The binder covered a patch of strands, loops and a short helical stretch on a peptidase S24/S26A/S26B/S26C domain-containing protein from Oscillospiraceae. It was a 92-residue minibinder that met this surface with its second and third helices.

Target sequence, possibly one domain of the protein: MLLADYLGVTTSELLGETQGISPSGVRIPVLGTIPAGIPLDAIEDILDWEEIPAAWTTGDRQYFGLRVRGDSMYPRYLDGDTVILQKETTCESGDDCAVLVNGAEATLKQVMIKGDGSLELRPANPAYPPRTYSPAEIESIPVQIIGVVVELRRKIK

Starting binder: MSARERVEELAAELERRLAESPNSAKRRLDLTQFRVPLRQYDAAPPDSAQRREQYLDMVRLLEALSRSGDHVDILEELAAALNAYVEESRSQ

Predicted structure:
């Protein structure tokens, strides 16, 4: 039995819904910033739109784009890149994620999960130090995973 | 004991069980992550879009925790306690 059925929500509500569908794909917003405490579909800082295949949205999966700013993920992601993220509240160790820390806007980090449930957030650029958060810190700061990077889109021009 | 206190009691018990379980790192993270939207739900205005988003995040994390097939008893109790808390708060 799905927990969603037990808790009185549909599978669609559990995973959220994407905006708009066209015959060739689904359009998703590319966000500039993701403030803490604002639902993704309420964010006003939409810089662009990207199209993803409709097949990606099976199982009520949701996606959004984020414009990369700065060089903390260099050379993996460059300033001006767009990453496509699947909306998720957790991840696997080694994933690149959008992460909220201490009520600040979301940033991209590689996430490593330690044996005790601590998270290490690693910028790809070695000029920026990694930081590890204990379970107590994750709860109290807080530290939240909000999406997992699944695709990079880079315009050469 | 309030439904909210029951949620906390069950989360603490699950935490103790996971600390003794092999290969529990991700599930320990998922449980710790569950507590974040729980606190945010506590603080969000009744019947708000924010509160609904926090509830859905909690549900997603319970689903993630359930995928191992372990600790089913306490996970079912935790889901039931969460549902009771959410039902109580919908009238506020």
């Amino acid at each position: 039995m799905l927990l969603a059925d037990y808790l009185g929500v549909t599978t669609s509500e559990l995973l959220g819904e994407t905006q708009g569908i066209s015959p060739s794909g689904v359009r998703i917003p590319v966000l500039g910033t993701i403030p803490a405490g604002i639902p993704l579909d309420a964010i006003e800082d939409i810089l662009d739109w990207e199209e993803i295949p409709a097949a990606w949205t099976t199982g009520d999966r949701q996606y959004f784009g984020l414009r990369v700013r700065g060089d903390s993920m260099y050379p993996r992601y460059l300033d001006g890149d767009t990453v496509i993220l699947q909306k998720e509240t957790t991840c696997e160790s080694g994933d690149d994620c959008a992460v909220l820390v201490n009520g600040a806007e979301a940033t991209l980090k590689q996430v490593m999960i330690k044996g005790d449930g601590s998270l290490e957030l690693r910028p790809a650029n070695p000029a920026y130090p990694p930081r590890t958060y204990s379970p107590a810190e994750i709860e109290s700061i807080p530290v939240q995973i909000i999406g997992v990077v699944v695709e990079l889109r880079r315009k050469i021009k | 004991m309030s439904a909210r206190e029951r949620v906390e009691e069950l989360a603490a018990e699950l935490e103790r069980r996971l600390a003794e379980s092999p290969n529990s790192a991700k599930r320990r993270l998922d449980l710790t992550q569950f507590r974040v939207p729980l606190r945010q739900y506590d603080a969000a205005p009744p019947d708000s879009a924010q509160r609904r988003e926090q509830y859905l995040d909690m549900v997603r994390l319970l689903e993630a925790l359930s995928r191992s097939g372990d600790h089913v008893d306490i996970l079912e109790e935790l889901a039931a306690a969460l549902n009771a808390y959410v039902e109580e708060s919908r009238s506020q």

The target's I113, L119, I138 and I145 offered nonpolar surface, bordered by T89 and T90 in one loop, G115 and D116 in another, and the acidic E139. All structures and binding effects here were computed, not measured. Each variant was built on the best design so far and compared with it, and its mutations were carried forward only if it improved on that design.

## Variant 1: T32K and R35D

Both mutations fell on binder helix 2, where T32 had packed against the target's P135 and I138, and R35 against E139. Owing to the pair, the complex was predicted to weaken greatly. No reliable pose emerged, so there were no new contacts to read. An aspartate near E139 and a charge against nonpolar residues were both plausible liabilities.

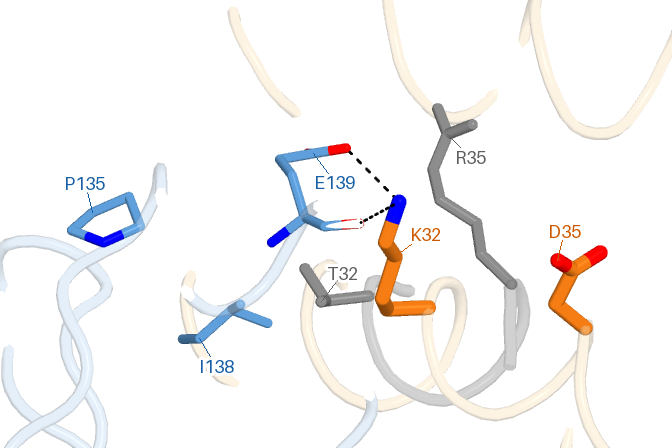
T32K and R35D near the target's P135, I138 and E139, with old side chains in gray, new ones in orange and target residues in blue. Here and below, any dashes link polar atoms that lie close in one sampled model; the text counts only contacts that most of the models share.

## Variant 2: T32K and L61R

The binder's T32, lying against P135 and I138, again became lysine, while L61 on helix 3, which rested on the target's T89, became arginine. The predicted effect on binding was strongly negative. K32 formed a salt bridge with E139 but left I138, and R61 hydrogen-bonded to the backbone of T89 and I145. Elsewhere, the binder's K26 and Q40 lost hydrogen bonds while R28 and D57 gained them. The new polar contacts may not have repaid the cost of placing long, charged side chains in the interface.

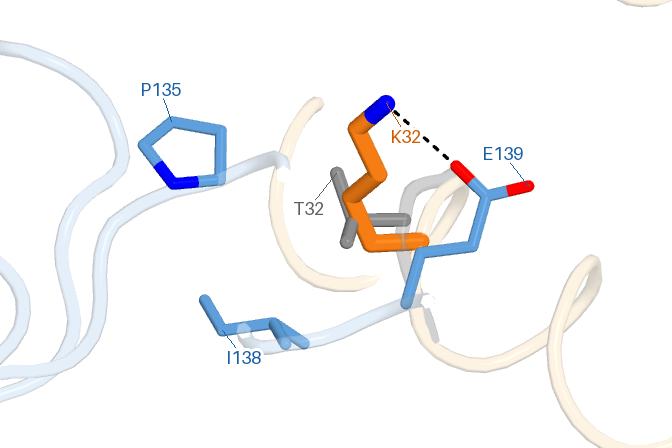
T32K beside the target's P135, I138 and E139.

## Variant 3: T32Y and N83Y

Tyrosine replaced both the binder's T32, on P135 and I138, and N83, a helix 4 residue with no steady target contact. What this produced in the model was weaker binding. Y32 reached the target's G117, P135 and E139, and Y83 made no lasting contact. Although nearby binder arginines gained polar interactions, position 32 had again left I138, suggesting that compact threonine fitted there better than a larger residue.

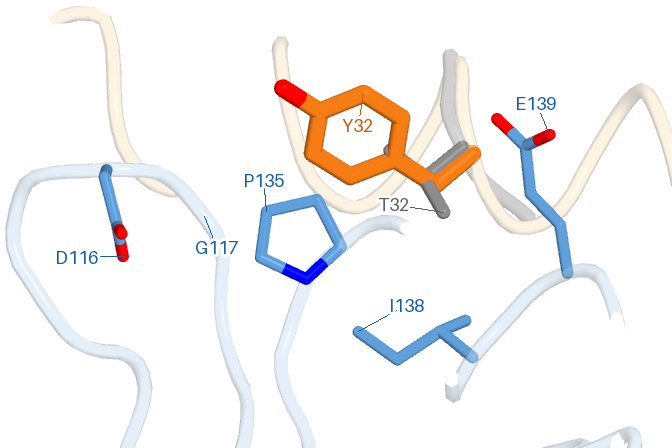
T32Y among the target's D116, G117, P135, I138 and E139.

## Variant 4: Q33K and L61Y

The binder's Q33 had hydrogen-bonded to the backbone of the target's V143 and I145, and L61 had packed on T89. For the binder carrying Q33K and L61Y, the predicted association was heavily disfavored relative to the best design so far. The binder could not be placed with confidence. Lysine lacks the amide that lets glutamine both donate and accept hydrogen bonds, and tyrosine may have crowded T89, but either could have been responsible.

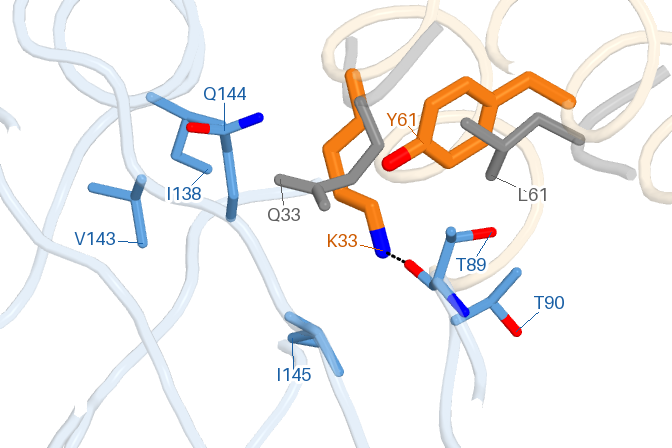
Q33K and L61Y with the target's T89, T90, I138 and V143 to I145.

## Variant 5: R28H and E76D

On the binder, R28 had lain against the target's D116, whereas E76 on helix 4 had no stable contact. With R28H and E76D, the modelled complex seemed much more loosely bound. H28 only grazed G117, and D76 did not engage the target. Shorter and mostly uncharged, histidine probably made a poor substitute for arginine beside an aspartate, though an effect of E76D on the binder itself could not be excluded.

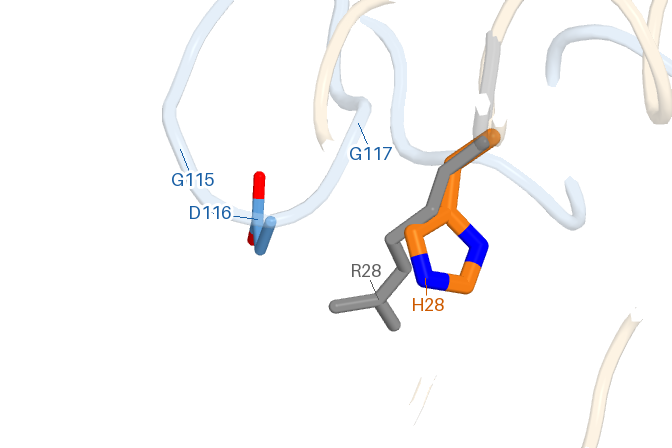
R28H next to the target's G115, D116 and G117.

## Variant 6: Q33D and Y55F

Aspartate replaced the binder's Q33, partner to the V143 and I145 backbone, and phenylalanine replaced Y55, which had no regular target contact. Owing to these mutations, the computed complex weakened sharply. No dependable binding pose was found. Aspartate cannot donate a hydrogen bond to a backbone carbonyl and is costly to bury, which made Q33D the likelier cause.

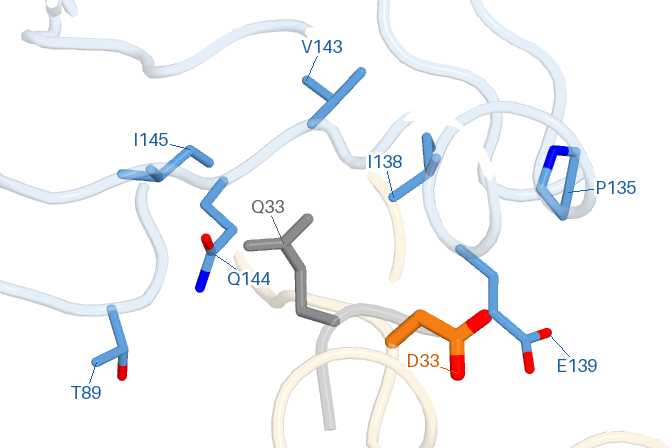
Q33D, overlaid on the earlier design's pose, with the target's T89, I138 and V143 to I145.

## Variant 7: R35V and R39E

Both binder arginines had packed against the target's E139, and R39 also formed a salt bridge with it. The effect of R35V and R39E on predicted binding was severely negative. V35 still touched E139, but E39 put a negative charge beside it, and the binder's V36 lost its contact there. Trading attraction for repulsion was the probable reason, with the loss of R35 perhaps adding to it.

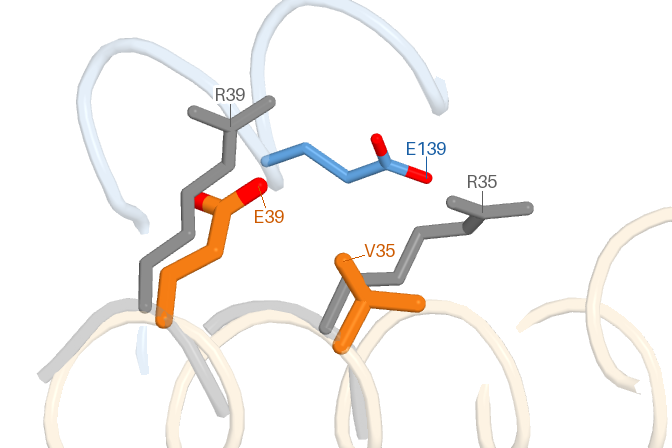
R39E and R35V around the target's E139.

## Variant 8: L61N and S66K

These mutations lay on binder helix 3, where L61 leaned on the target's T89 and S66 had no consistent contact. What they produced was weaker predicted binding. N61 hydrogen-bonded to T89 in place of the leucine's packing, and K66 found no partner. Together with the arginine and tyrosine variants, this suggested that position 61 preferred an aliphatic side chain.

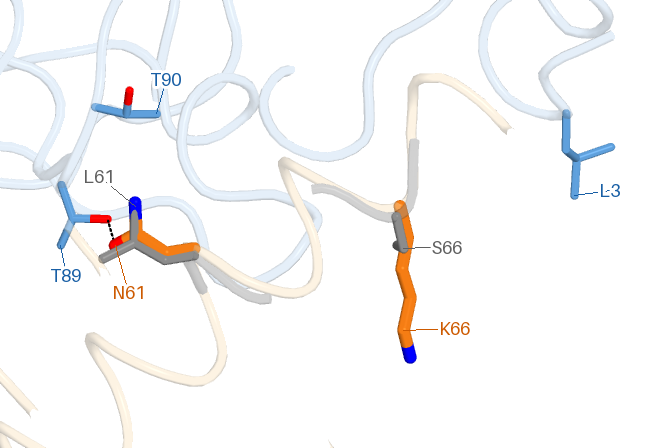
L61N and S66K shown with the target's L3, T89 and T90.

## Variant 9: Q50Y and D57E

The binder's Q50 had just brushed the target's G37, and D57 had packed on T89. For the binder carrying Q50Y and D57E, the association was computed to be less favorable than for the best design so far. Y50 settled against G37 and E57 stayed on T89, so the contacts did not explain the decline.

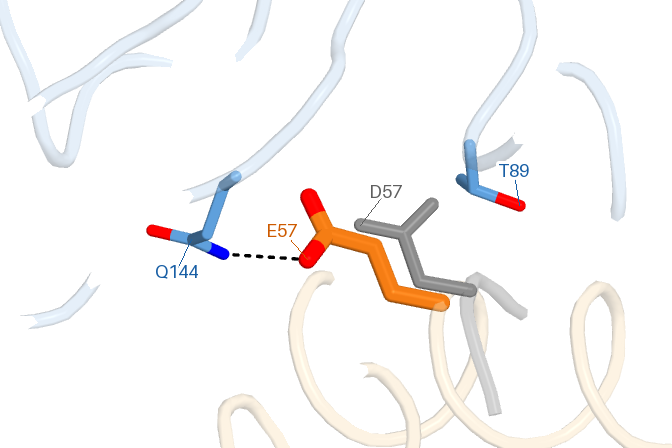
D57E near the target's T89 and Q144.

## Variant 10: L56Q and D57P

Here the binder's L56, with no steady target contact, became glutamine, and its neighbor D57, on T89, became proline. With both mutations, the predicted complex seemed about as tightly bound as before, and neither was kept. P57 hardly touched T89, and Q56 remained unengaged. The binder's E53 lost a salt bridge to the target's K87, but R60 also moved out of range of that lysine's like charge, so the changes may have offset each other.

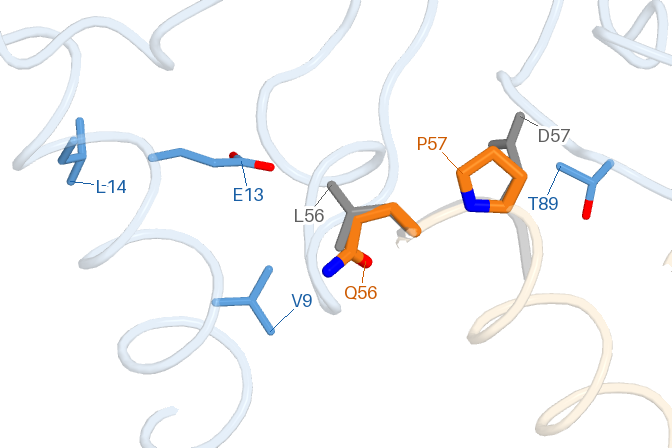
D57P and L56Q with the target's V9, E13, L14 and T89.

## Variant 11: L56V and A64T

The binder's L56 had no persistent partner, and A64 only skimmed the target's T90. With valine and threonine in their places, the complex was predicted to hold much as before, so the starting design stayed. V56 and T64 behaved like the residues they replaced, while the binder's K26 added packing on C91, and D30 and L61 on T90. Both mutated positions were probably too peripheral for such modest changes to matter.

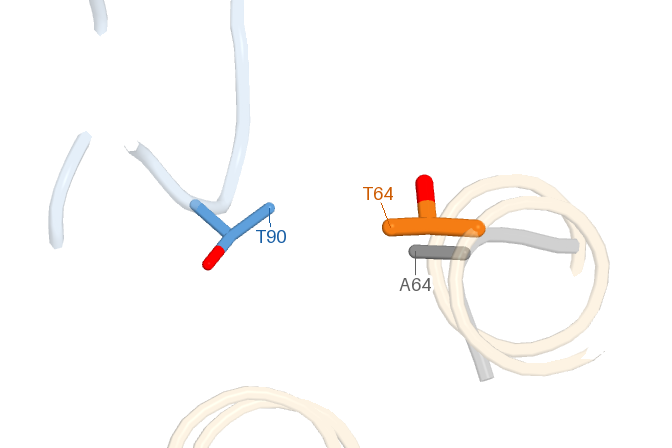
A64T beside the target's T90.

## Variant 12: K26Q and D57E

The binder's K26 had hydrogen-bonded to the target's T90 and the backbone of C91 while packing on E92 and I113; D57 had rested on T89. The computed effect of K26Q and D57E on binding was strongly negative. Q26 kept the hydrogen bonds but lost the packing, and E57 remained on T89. Lysine's long chain and its charge near E92 may have mattered, although D57E had also appeared in an earlier variant with weaker predicted binding.

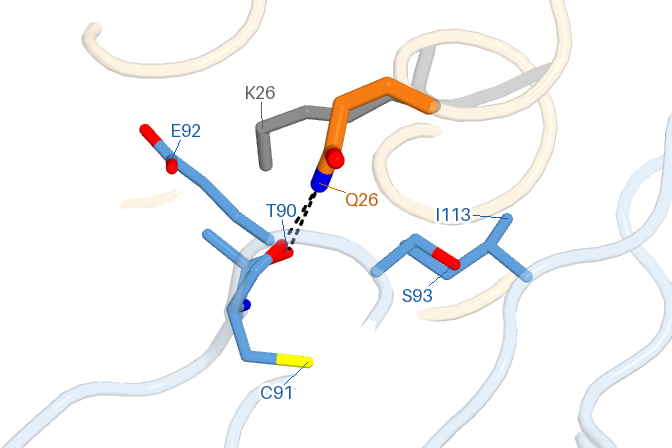
K26Q with the target's T90, C91, E92, S93 and I113.

## Variant 13: L29Y and R60S

The binder's L29 had packed on the target's I113 and L119, and R60 had sat near the like-charged K87. What L29Y and R60S produced was tighter predicted binding, and this became the best design so far.

Y29 kept the leucine's partners and extended to G117, I138 and I145. S60 removed the charge conflict and hydrogen-bonded to T89. Elsewhere on the binder, L61 gained packing on T90 and Q33 lost its bond to I145. The aromatic ring probably covered the nonpolar patch more fully, but its contribution could not be separated from the serine's.

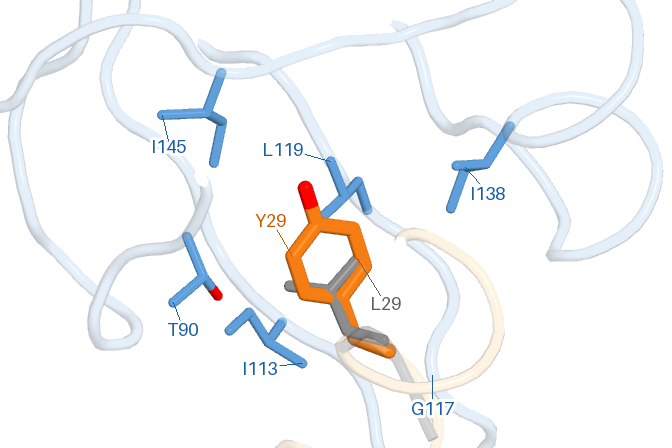
L29Y among the target's T90, I113, G117, L119, I138 and I145.

## Variant 14: D30N and S60P

The binder's D30 had hydrogen-bonded to and packed on the target's T90, and the new S60 had bonded to T89. For the binder carrying D30N and S60P, the modelled association was far less favorable than for the best design so far. N30 retained the hydrogen bond, but P60 scarcely reached T89. The binder's K26 gained a salt bridge with E92 while losing its bonds to T90 and C91, and Q33 let go of V143. Losing the charge beside K26, or straining helix 3 with proline, could have unsettled this network.

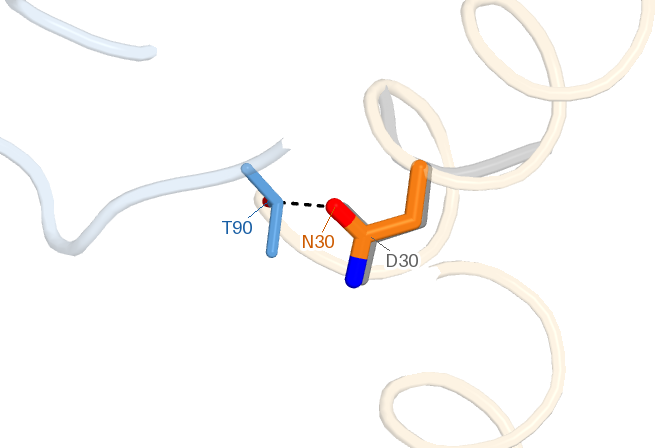
D30N next to the target's T90.

## Variant 15: Q33L and E63V

The binder's Q33 still hydrogen-bonded to the backbone of the target's V143, while E63 had no steady contact. With Q33L and E63V, the predicted complex seemed far more loosely bound. L33 packed on T90 and V63 on the target's A4, while the binder's Y29 lost touch with I145. Leucine cannot hydrogen-bond through its side chain, so it may have covered backbone polar groups without satisfying them.

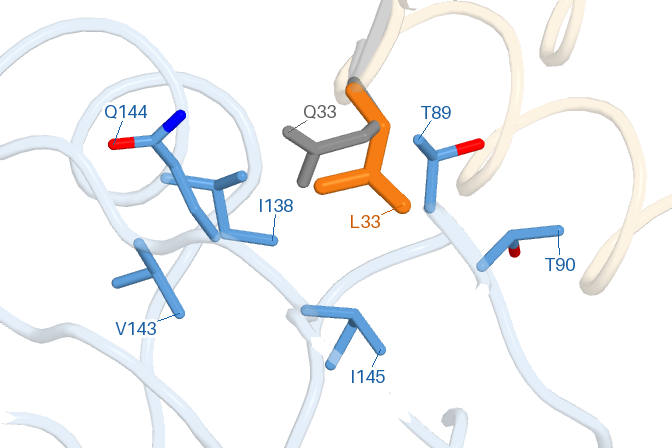
Q33L with the target's T89, T90, I138 and V143 to I145.

## Variant 16: D57N and L75Y

Asparagine replaced the binder's D57, which lay on the target's T89, and tyrosine replaced L75 on helix 4, which had no lasting contact. Owing to these mutations, the complex was expected to weaken. N57 still packed on T89 and Y75 did not engage the target, leaving no explanation in the contacts.

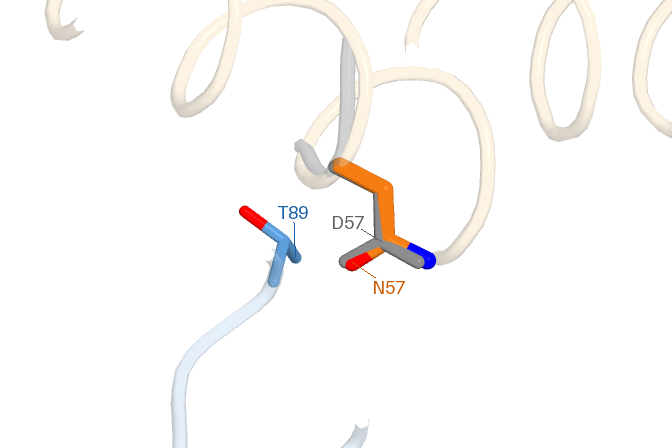
D57N beside the target's T89.

## Variant 17: Q33N and A64T

The binder's Q33, bonded to the V143 backbone, was shortened to asparagine, and A64, lightly touching T90, again became threonine. The predicted effect on binding was positive, and the variant became the best design so far.

N33 hydrogen-bonded to the backbone of the target's T89 instead, and T64 still only skimmed T90. The binder's S60 and L61 both lost their contacts with T89. A64T had been part of a neutral variant, which pointed toward Q33N, though that test had used a different background. Unlike lysine, aspartate or leucine, asparagine preserved a neutral amide, and its shorter reach may have suited the space beside Y29.

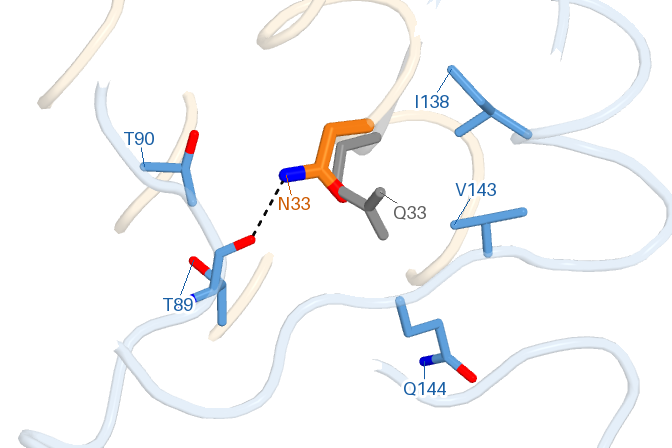
Q33N with the target's T89, T90, I138, V143 and Q144.

## Variant 18: A25G and R39K

The binder's A25 had packed on the target's G115, and R39 had packed against E139 and formed a salt bridge with it. What A25G and R39K produced was essentially unaltered predicted binding, so they were not adopted. G25 made only glancing contact with I113, K114, G115 and G117, and the binder's K26 lost its packing on E92. K39 preserved both interactions with E139, suggesting that positive charge mattered more there than arginine's particular shape.

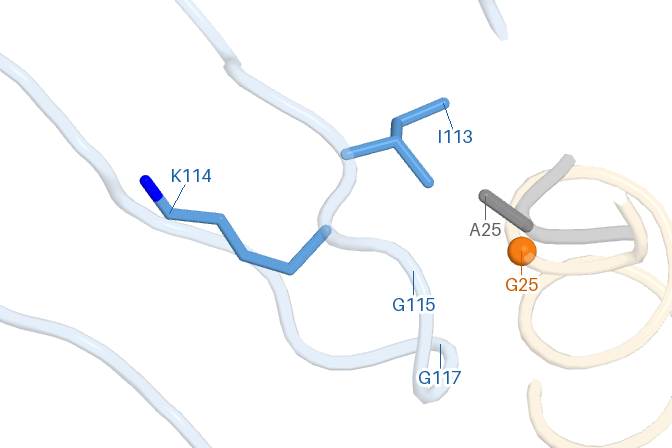
A25G near the target's I113, K114, G115 and G117.

## What the target wanted

The best design overall was variant 17, carrying L29Y, Q33N, R60S and A64T. Its interface was modelled with confidence, and it was predicted to bind far better than the starting design.

Final binder: MSARERVEELAAELERRLAESPNSAKRRYDLTNFRVPLRQYDAAPPDSAQRREQYLDMVSLLETLSRSGDHVDILEELAAALNAYVEESRSQ

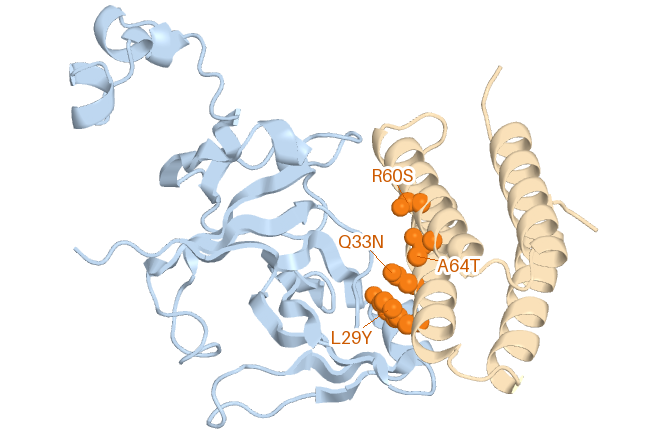
The whole final complex, with the target in pale blue, the binder in pale orange and side chains that differ from the start as orange spheres.

Because mutations came in pairs, the preferences at single positions remained inferences. Binder helix 2 carried most of the interface. The predictions favored an aromatic residue at binder position 29, spanning the target's I113, L119, I138 and I145, with a compact threonine at 32 against P135 and I138. At 33 they favored a neutral amide able to bond to target backbone, with asparagine in the best design. The binder's V36 and Q40 also met the target around Q144, but were never varied.

Around this center, the predictions favored positive side chains facing acidic target residues: the binder's K26 by E92, R28 by D116, and R35 and either arginine or lysine at 39 by E139. Near the target's T89 and T90, they favored retaining the binder's D30 and L61, with serine accepted at 60.

The predictions argued against acidic residues facing E139, large side chains at binder position 32, charged or purely nonpolar ones at 33, and proline at 60. Added hydrogen bonds or salt bridges did not reliably improve predicted binding, particularly where they came at the expense of nonpolar packing.